# Covering the sheet and loops of a DUF3108 protein

The surface covered by the binder was a stretch of β-strands rich in nonpolar side chains, bordered by loops bearing arginine, lysine and aspartate. It belonged to a DUF3108 domain-containing protein from Burkholderiales.

Target sequence: MNRFFARFFFNFILAGMTSAATLSAFAQAPAKFTVNPPASADLNYTINAHQSGLTLNGTATLHWSRDKDRYSISTETRAMLLGKILEAKSEGAIDAHGLAPLTSTEKRMRKDPTTTTFNRETRSITFSASDASYPIKGGEQDRNSVVWQLATIARSTPAKFKTGANISMMVAGQKDADQWTFKVGKSETIKTSLGDLKTIKVSKLVKGNDKSQKIDIWFAPGKEWYPVRIRFAEPSGDFIEQTIAKITPQS

Starting minibinder, 66 residues: MEMSEEETPEVVARMIDAVFNNDDPDEDFDEAAKIVARFLRMFFLAQFLLTRDDDDPFTLDDFRRR

Predicted complex (target, then binder):
């Protein structure tokens, strides 16, 4: 009697441990929500870059467009005397996980353009610049849509966008995809050419050898949750900061 | 060398001129090109929320378009 119970109990424990290990290795799609992205607008930014005592300024123009079931993002970045250094576009659908990219393009100065494709029929992400492929489970973003996905989550479900919250999603670049995690910080007021804006700062969690680098995004609840500042900074004191200069609502 | 905030953009402007408008590149071309490339990388890092290890940097060959 005791030997039978011990063997059954032992085997049950081993099976349970194997199942738990399998579940811990399984990536899950972000939760569904009632999706309400920011209103369509054109955004103009000023950019200040500082490196080793030197400064280079620039501008960005971002076109954000959405309707009931689709979005489009196009960005042009210019640096002083260099002209256009970057064009990027993201377009797709809006579903229960938020923005659902179909096509993402990046064109950098003096580099070949790349396309990242989200095939919703085969449920795969593929790249013009690599042979990598990633499954679509829901909520995956591209590098240009990720900021607007955060704004969408914040506007749609502000109760989940509280200080200390972590927000994770798969983000596809030009050649691969990786999970990114953002931490929601505290409210702060920032000075802009539009006046003082009350914001929520969000920080990207940085991995590995790059842990000392800071990547921060400020969203303005009083301005449709638009991204109003982006900053990259290093311990050396080098930084680049992109700050809102003009918001033009689309009609 | 310490420079005023107004003089710093002019120094970078001369480096940009040396990289893109010099028909006969010299050793100053390589130094200016490295600085311009680092600035361009910063713009891309901020735009795409990347760190230094996540990006494909510019090389000197990207500036030598002939």

The binder's first helix lay along target L54, L56, L81 and L82, while its second laid F39, F43, F44 and F48 across the strands. The following loop set binder L49 among target V147, W180, F182, I215 and I217, then led to a third helix beside target R110 and K111.

All structures and binding outcomes here came from computation, and none was measured. Each mutant was made from the incumbent, the best design so far, and compared with it.

## The helices and their polar borders

The first mutant, A13I+F20Y+F43W, brought a large decrease in predicted affinity. In helix 1, I13 settled against target L81, and Y20 hydrogen-bonded to the backbone of target L82 but gave up the phenylalanine's contacts with M109 and R110. In helix 2, W43 kept most of the old ring's neighbours, exchanging target T77 for N57. The binder shifted, and its T8 and V12 left target L54. Added bulk may have displaced it, though no edit was tested alone.

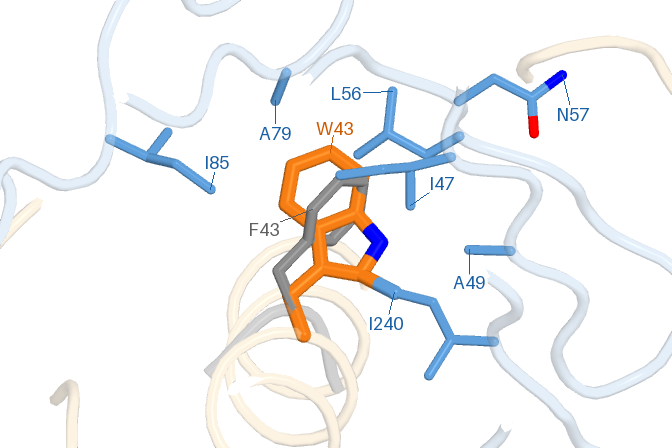
F43W is shown with the old side chain gray, the new one orange, and target I47, A49, L56, N57, A79, I85 and I240 blue. In every panel, a dashed line is a polar contact in that particular model; the text counts only contacts that most of the models share.

With M42D+L50M+R52W, the modelled interface deteriorated severely. M42 in helix 2 had rested against target Q51, D238, F239 and I240, a setting probably unsuited to another negative charge. The binder adopted a different pose, with D42 hydrogen-bonded to the backbone of target M80, L81 and L82. Loop residues M50 and W52 now lay against target R108, away from their former partners, which included target W180 and E234 respectively.

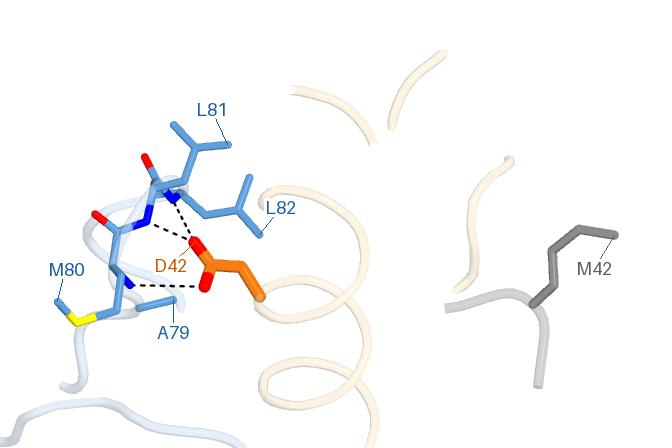
M42D appears beside target A79, M80, L81 and L82, with the old binder laid onto the new pose.

Predicted affinity also fell steeply for M3L+R38Y+D62L. Binder M3 had only grazed target L54, whereas R38 in helix 2 had leaned on target Q51 and D62 in helix 3 had paired with target K111. Leucine could not supply that salt bridge, but the mutant could not be placed reliably, leaving the cause uncertain.

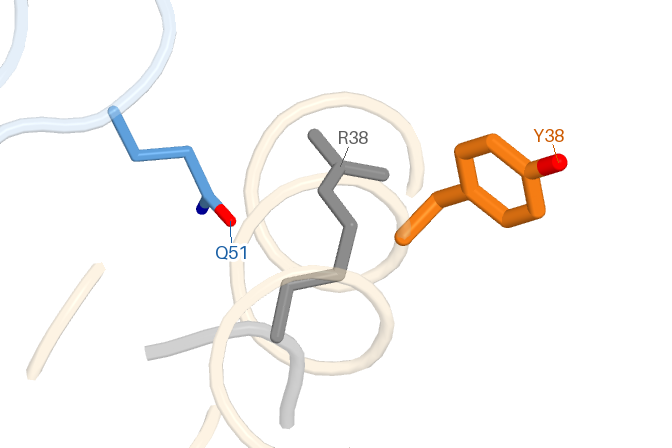
R38Y is drawn near target Q51, with the mutant laid onto the incumbent's pose.

V12I+F44L+Q47R made the modelled interface much worse. Binder V12 had touched target L54 and L56; in helix 2, F44 had covered target I85, L86 and R108, and Q47 had met L86. No dependable complex emerged. Removing an aromatic face or putting a charge beside these nonpolar residues could each have been costly.

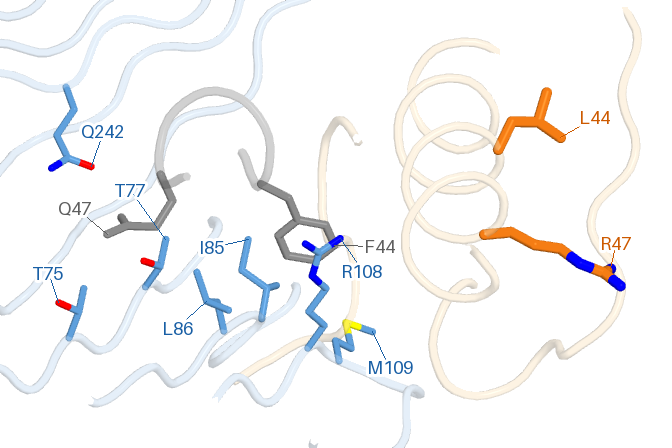
Q47R and F44L are overlaid on the incumbent's pose near target T77, I85, L86 and R108.

## The long loop and the helical contacts

V12S+D54E+D55E left predicted affinity about the same, and the starting design remained the incumbent. Binder S12 lost the valine's packing, while nearby P9 and V11 gained backbone hydrogen bonds to target T55. In the loop, E54 formed a salt bridge with target R143, although close to the like charge of target D176, and E55 lost the bridge to target R108. Gains and losses apparently balanced.

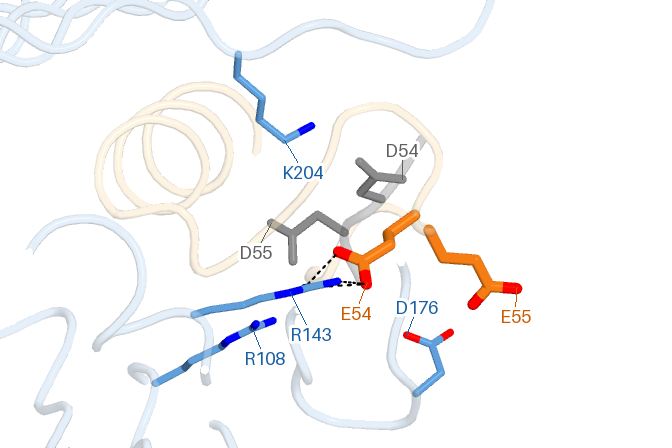
D54E and D55E are shown with target R108, R143, D176 and K204.

A sharp decrease in predicted affinity followed D55G+P57S+F58K. In the incumbent's loop, D55 had paired with target R108, P57 had brushed target K111, and F58 had lain against target M109 and K111. The new arrangement was unresolved. Together the edits made the loop more positive and probably more flexible, a plausible mismatch for this basic rim.

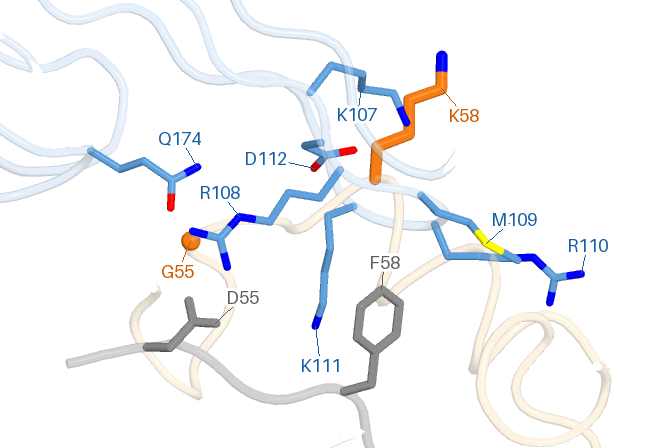
F58K and D55G are laid onto the incumbent's pose beside target R108, M109, R110 and K111.

For I16M+R38I+F63Y, which altered each helix, the modelled interface deteriorated greatly. Binder I16 had contacted target L81 and L82, binder R38 had met target Q51, and the backbone of binder F63 had hydrogen-bonded to target R110. Without a trustworthy new pose, these contacts did not explain the size of the loss.

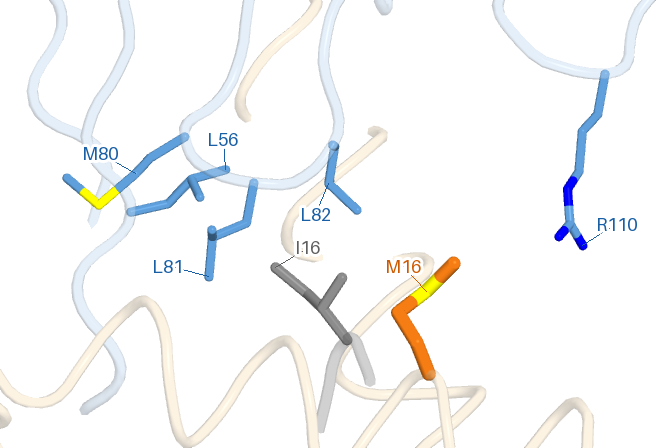
I16M is shown among target L56, M80, L81, L82 and R110.

T8S+V12I+T51S produced no appreciable change in predicted affinity and was not retained. Binder S8 hydrogen-bonded to the backbone of target T55 instead of G53, and I12 added packing against T55. Loop residue S51 stayed against target V206 and D210 but lost the hydrogen bond to D210 and the contact with Q213. The tolerance of V12I here suggested that F44L or Q47R had driven the earlier decline.

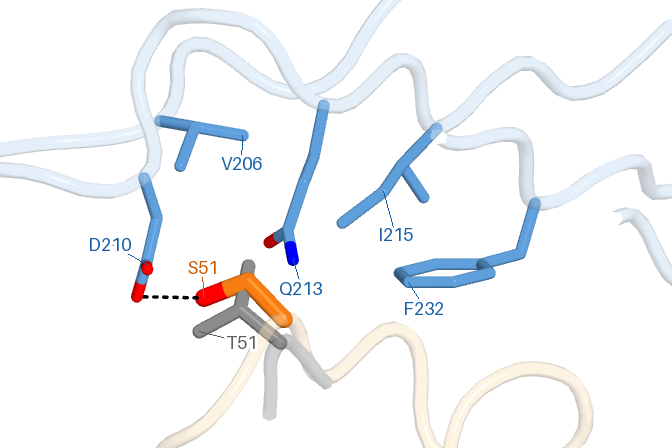
T51S is drawn with target V206, D210, Q213, I215 and F232.

Predicted affinity dropped heavily with F20R+F39A+M42P, and no binding mode was assigned with confidence. Binder F20 had covered target L82, M109 and R110, while F39 had spanned target A49, Q51, L54, T55 and L56. Arginine may have been repelled by target R110, alanine could not fill the space of a ring, and proline may have distorted helix 2.

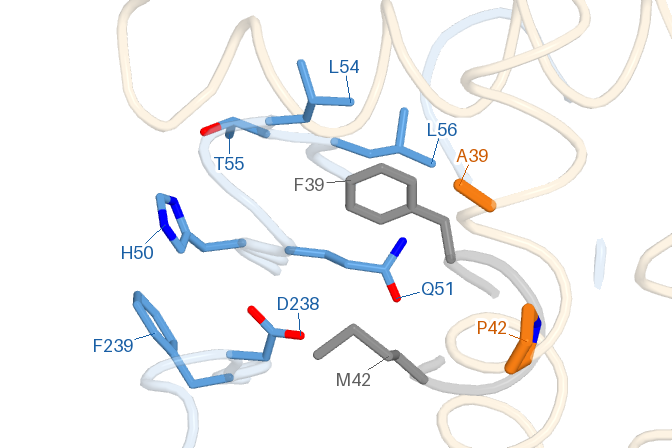
F39A and M42P are superimposed on the incumbent's pose near target Q51, L54, L56, D238 and F239.

With M3Y+R52P+F58Y, the modelled interface improved. Near the binder's N terminus, Y3 only skimmed target G53. Loop residue P52 packed against target Q213 and F232, replacing the arginine's backbone hydrogen bond to Q213 and salt bridge with E234. Binder Y58 preserved the ring contacts with target M109 and K111 and added a hydrogen bond to the M109 backbone, while binder D56 gained a salt bridge with K111. A stiffer, better anchored loop was a plausible explanation, though the credit could not be divided. All three edits passed into the new incumbent.

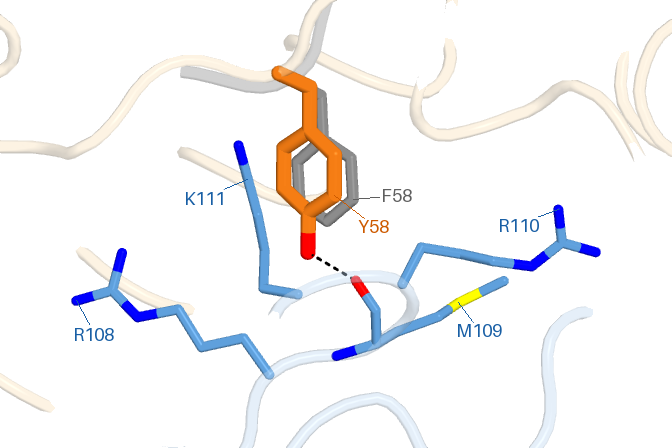
F58Y is shown beside target R108, M109, R110 and K111.

## The central helix and the contacts beyond it

F39A+D62N+F63E greatly decreased predicted affinity relative to that incumbent. It removed the binder ring lying over target A49, L54 and L56, neutralized the partner of target K111, and put an acid where the binder's backbone had bonded to target R110. No reliable pose was found. Both mutants containing F39A thus fared very poorly, although neither isolated it.

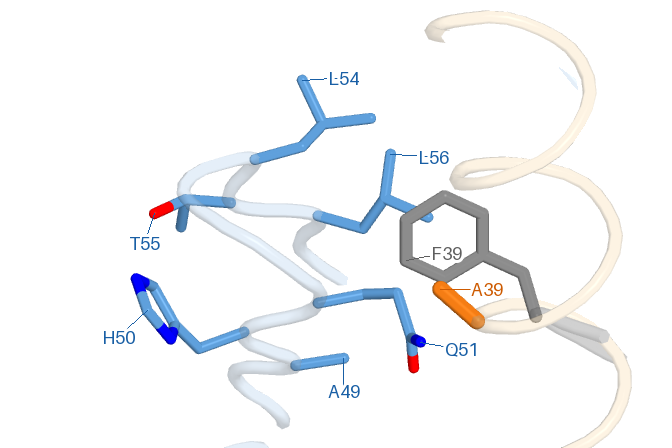
F39A is drawn with target A49, H50, Q51, L54, T55 and L56.

The modelled interface deteriorated with F39I+A46V+Y58R. Binder I39 kept most of the ring's partners, and V46 in helix 2 reached target I230 as well as I240. Binder R58, however, found no lasting contact where tyrosine had held target M109 and K111, perhaps because the basic rim repelled it. The pose shifted, and binder V11, V12 and M15 came away from target L54.

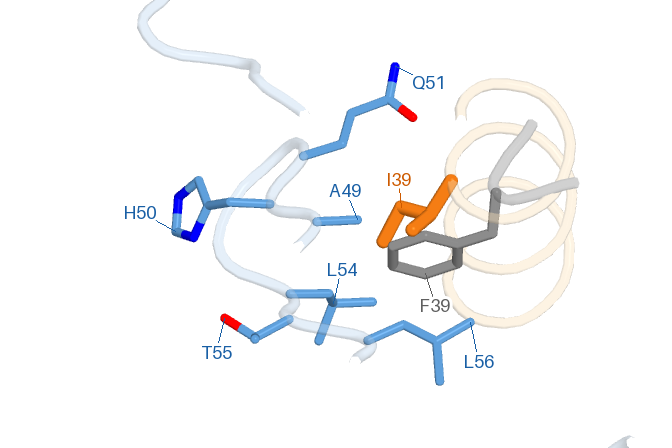
F39I appears among target A49, H50, Q51, L54, T55 and L56.

I35S+F44W+D62A lowered predicted affinity. In helix 2, S35 lost a backbone hydrogen bond to target Q51, and W44 retained target R108 but left I85 and L86, suggesting that the larger ring fitted that patch poorly. Binder A62 made a backbone hydrogen bond to target R110 but could not keep the salt bridge with K111.

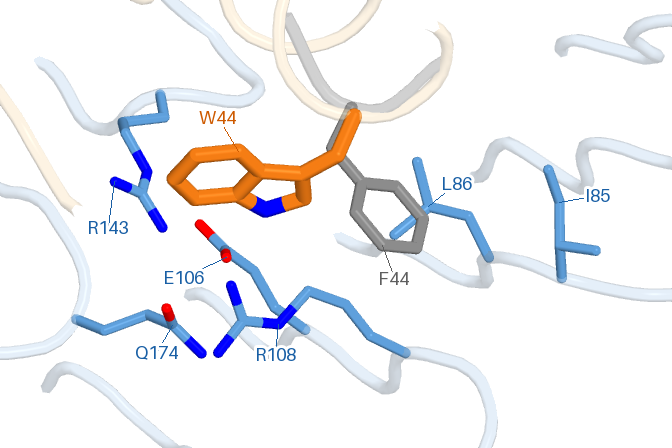
F44W is shown with target I85, L86, E106, R108, R143 and Q174.

For A46R+F48Y+D62N, the decrease in predicted affinity was large. Binder A46 had faced target I240, and F48, at the end of helix 2, had nestled among target L86, A88, E106, R108 and R143. The mutant's placement was too uncertain to interpret. Burial of a charge or hydroxyl was a possible cause, as was losing the salt bridge from binder D62.

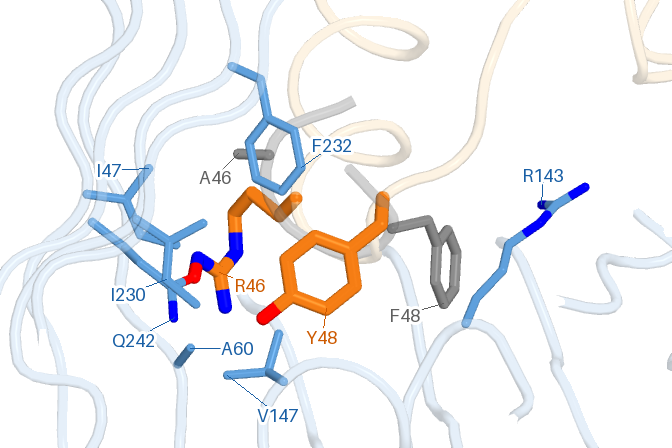
F48Y and A46R are drawn near target I47, R143, V147, I230, F232 and Q242.

L49W+L50W+D56L caused the modelled interface to deteriorate. Binder L49 had occupied the hydrophobic pocket around target W180 and F182, with its backbone bonded to target K204. W49 lay against target E106 instead, and W50 met target R108 rather than R143 and W180. The tryptophans were probably too bulky, as a pair, for the leucines' sites. Binder L56 also forfeited the salt bridge with target K111.

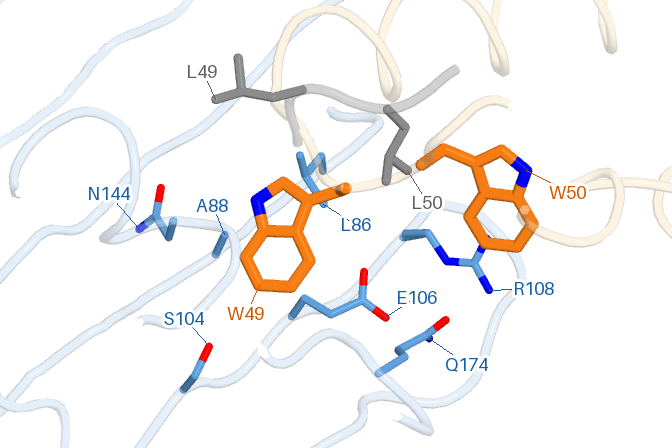
L49W and L50W appear near target L86, A88, E106 and R108, with the old binder laid onto the new pose.

Predicted affinity increased with T8S+D24E+A46Q, which became the incumbent. Binder S8 stayed against target L54 and added a hydrogen bond to the T55 backbone, while loop position 24 made no persistent contact before or after. Binder Q46 extended to target I230 while keeping I240, and binder R41 gained a salt bridge with target E234. Glutamine may have filled spare room without arginine's charge or valine's branching near the backbone. That remained an inference, since valine had also reached I230 and every substitution here came with other edits.

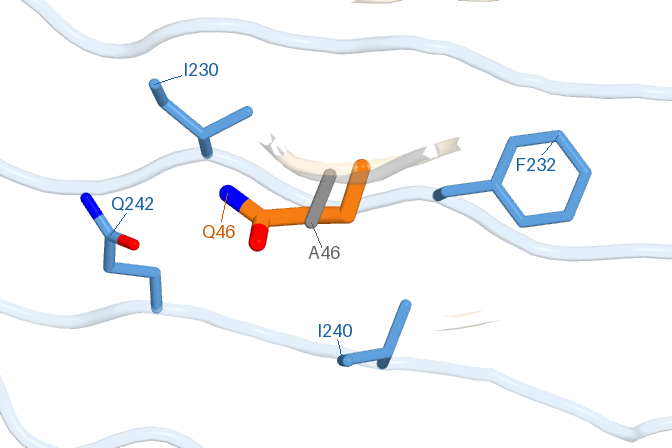
A46Q is shown with target I230, F232, I240 and Q242.

## The interface as a whole

The best design overall was this last mutant, which carried M3Y+T8S+D24E+A46Q+R52P+F58Y relative to the start and had a confidently predicted interface.

Final sequence: MEYSEEESPEVVARMIDAVFNNDEPDEDFDEAAKIVARFLRMFFLQQFLLTPDDDDPYTLDDFRRR

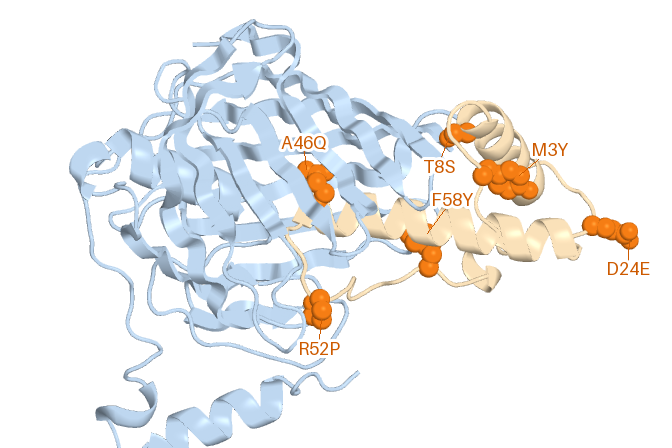
The final complex is shown with the target pale blue, the binder pale orange and the side chains that differ from the start as orange spheres.

Because edits always came in groups, preferences at single positions remained tentative. The predictions favored a binder that kept phenylalanines 39, 43, 44 and 48 across the strands, methionine at 42 beside target I240, and leucine at 49 in the pocket by target W180 and F182. Nonpolar side chains on helix 1 covered target L54, L81 and L82, although binder position 12 tolerated both serine and isoleucine. Position 46 accommodated a longer, neutral glutamine.

At the rim, the predictions favored a binder loop with proline at 52 and tyrosine at 58, whose ring could pack while its hydroxyl bonded to the target backbone. Acidic binder residues such as D56 and D62 complemented target K111. The predictions disfavored designs that stripped the ring from binder position 39, put tryptophan into the central packing sites, introduced charge at 42, 46 or 47, removed the acid at 62, or placed a positive side chain at 58 against the target's basic loop.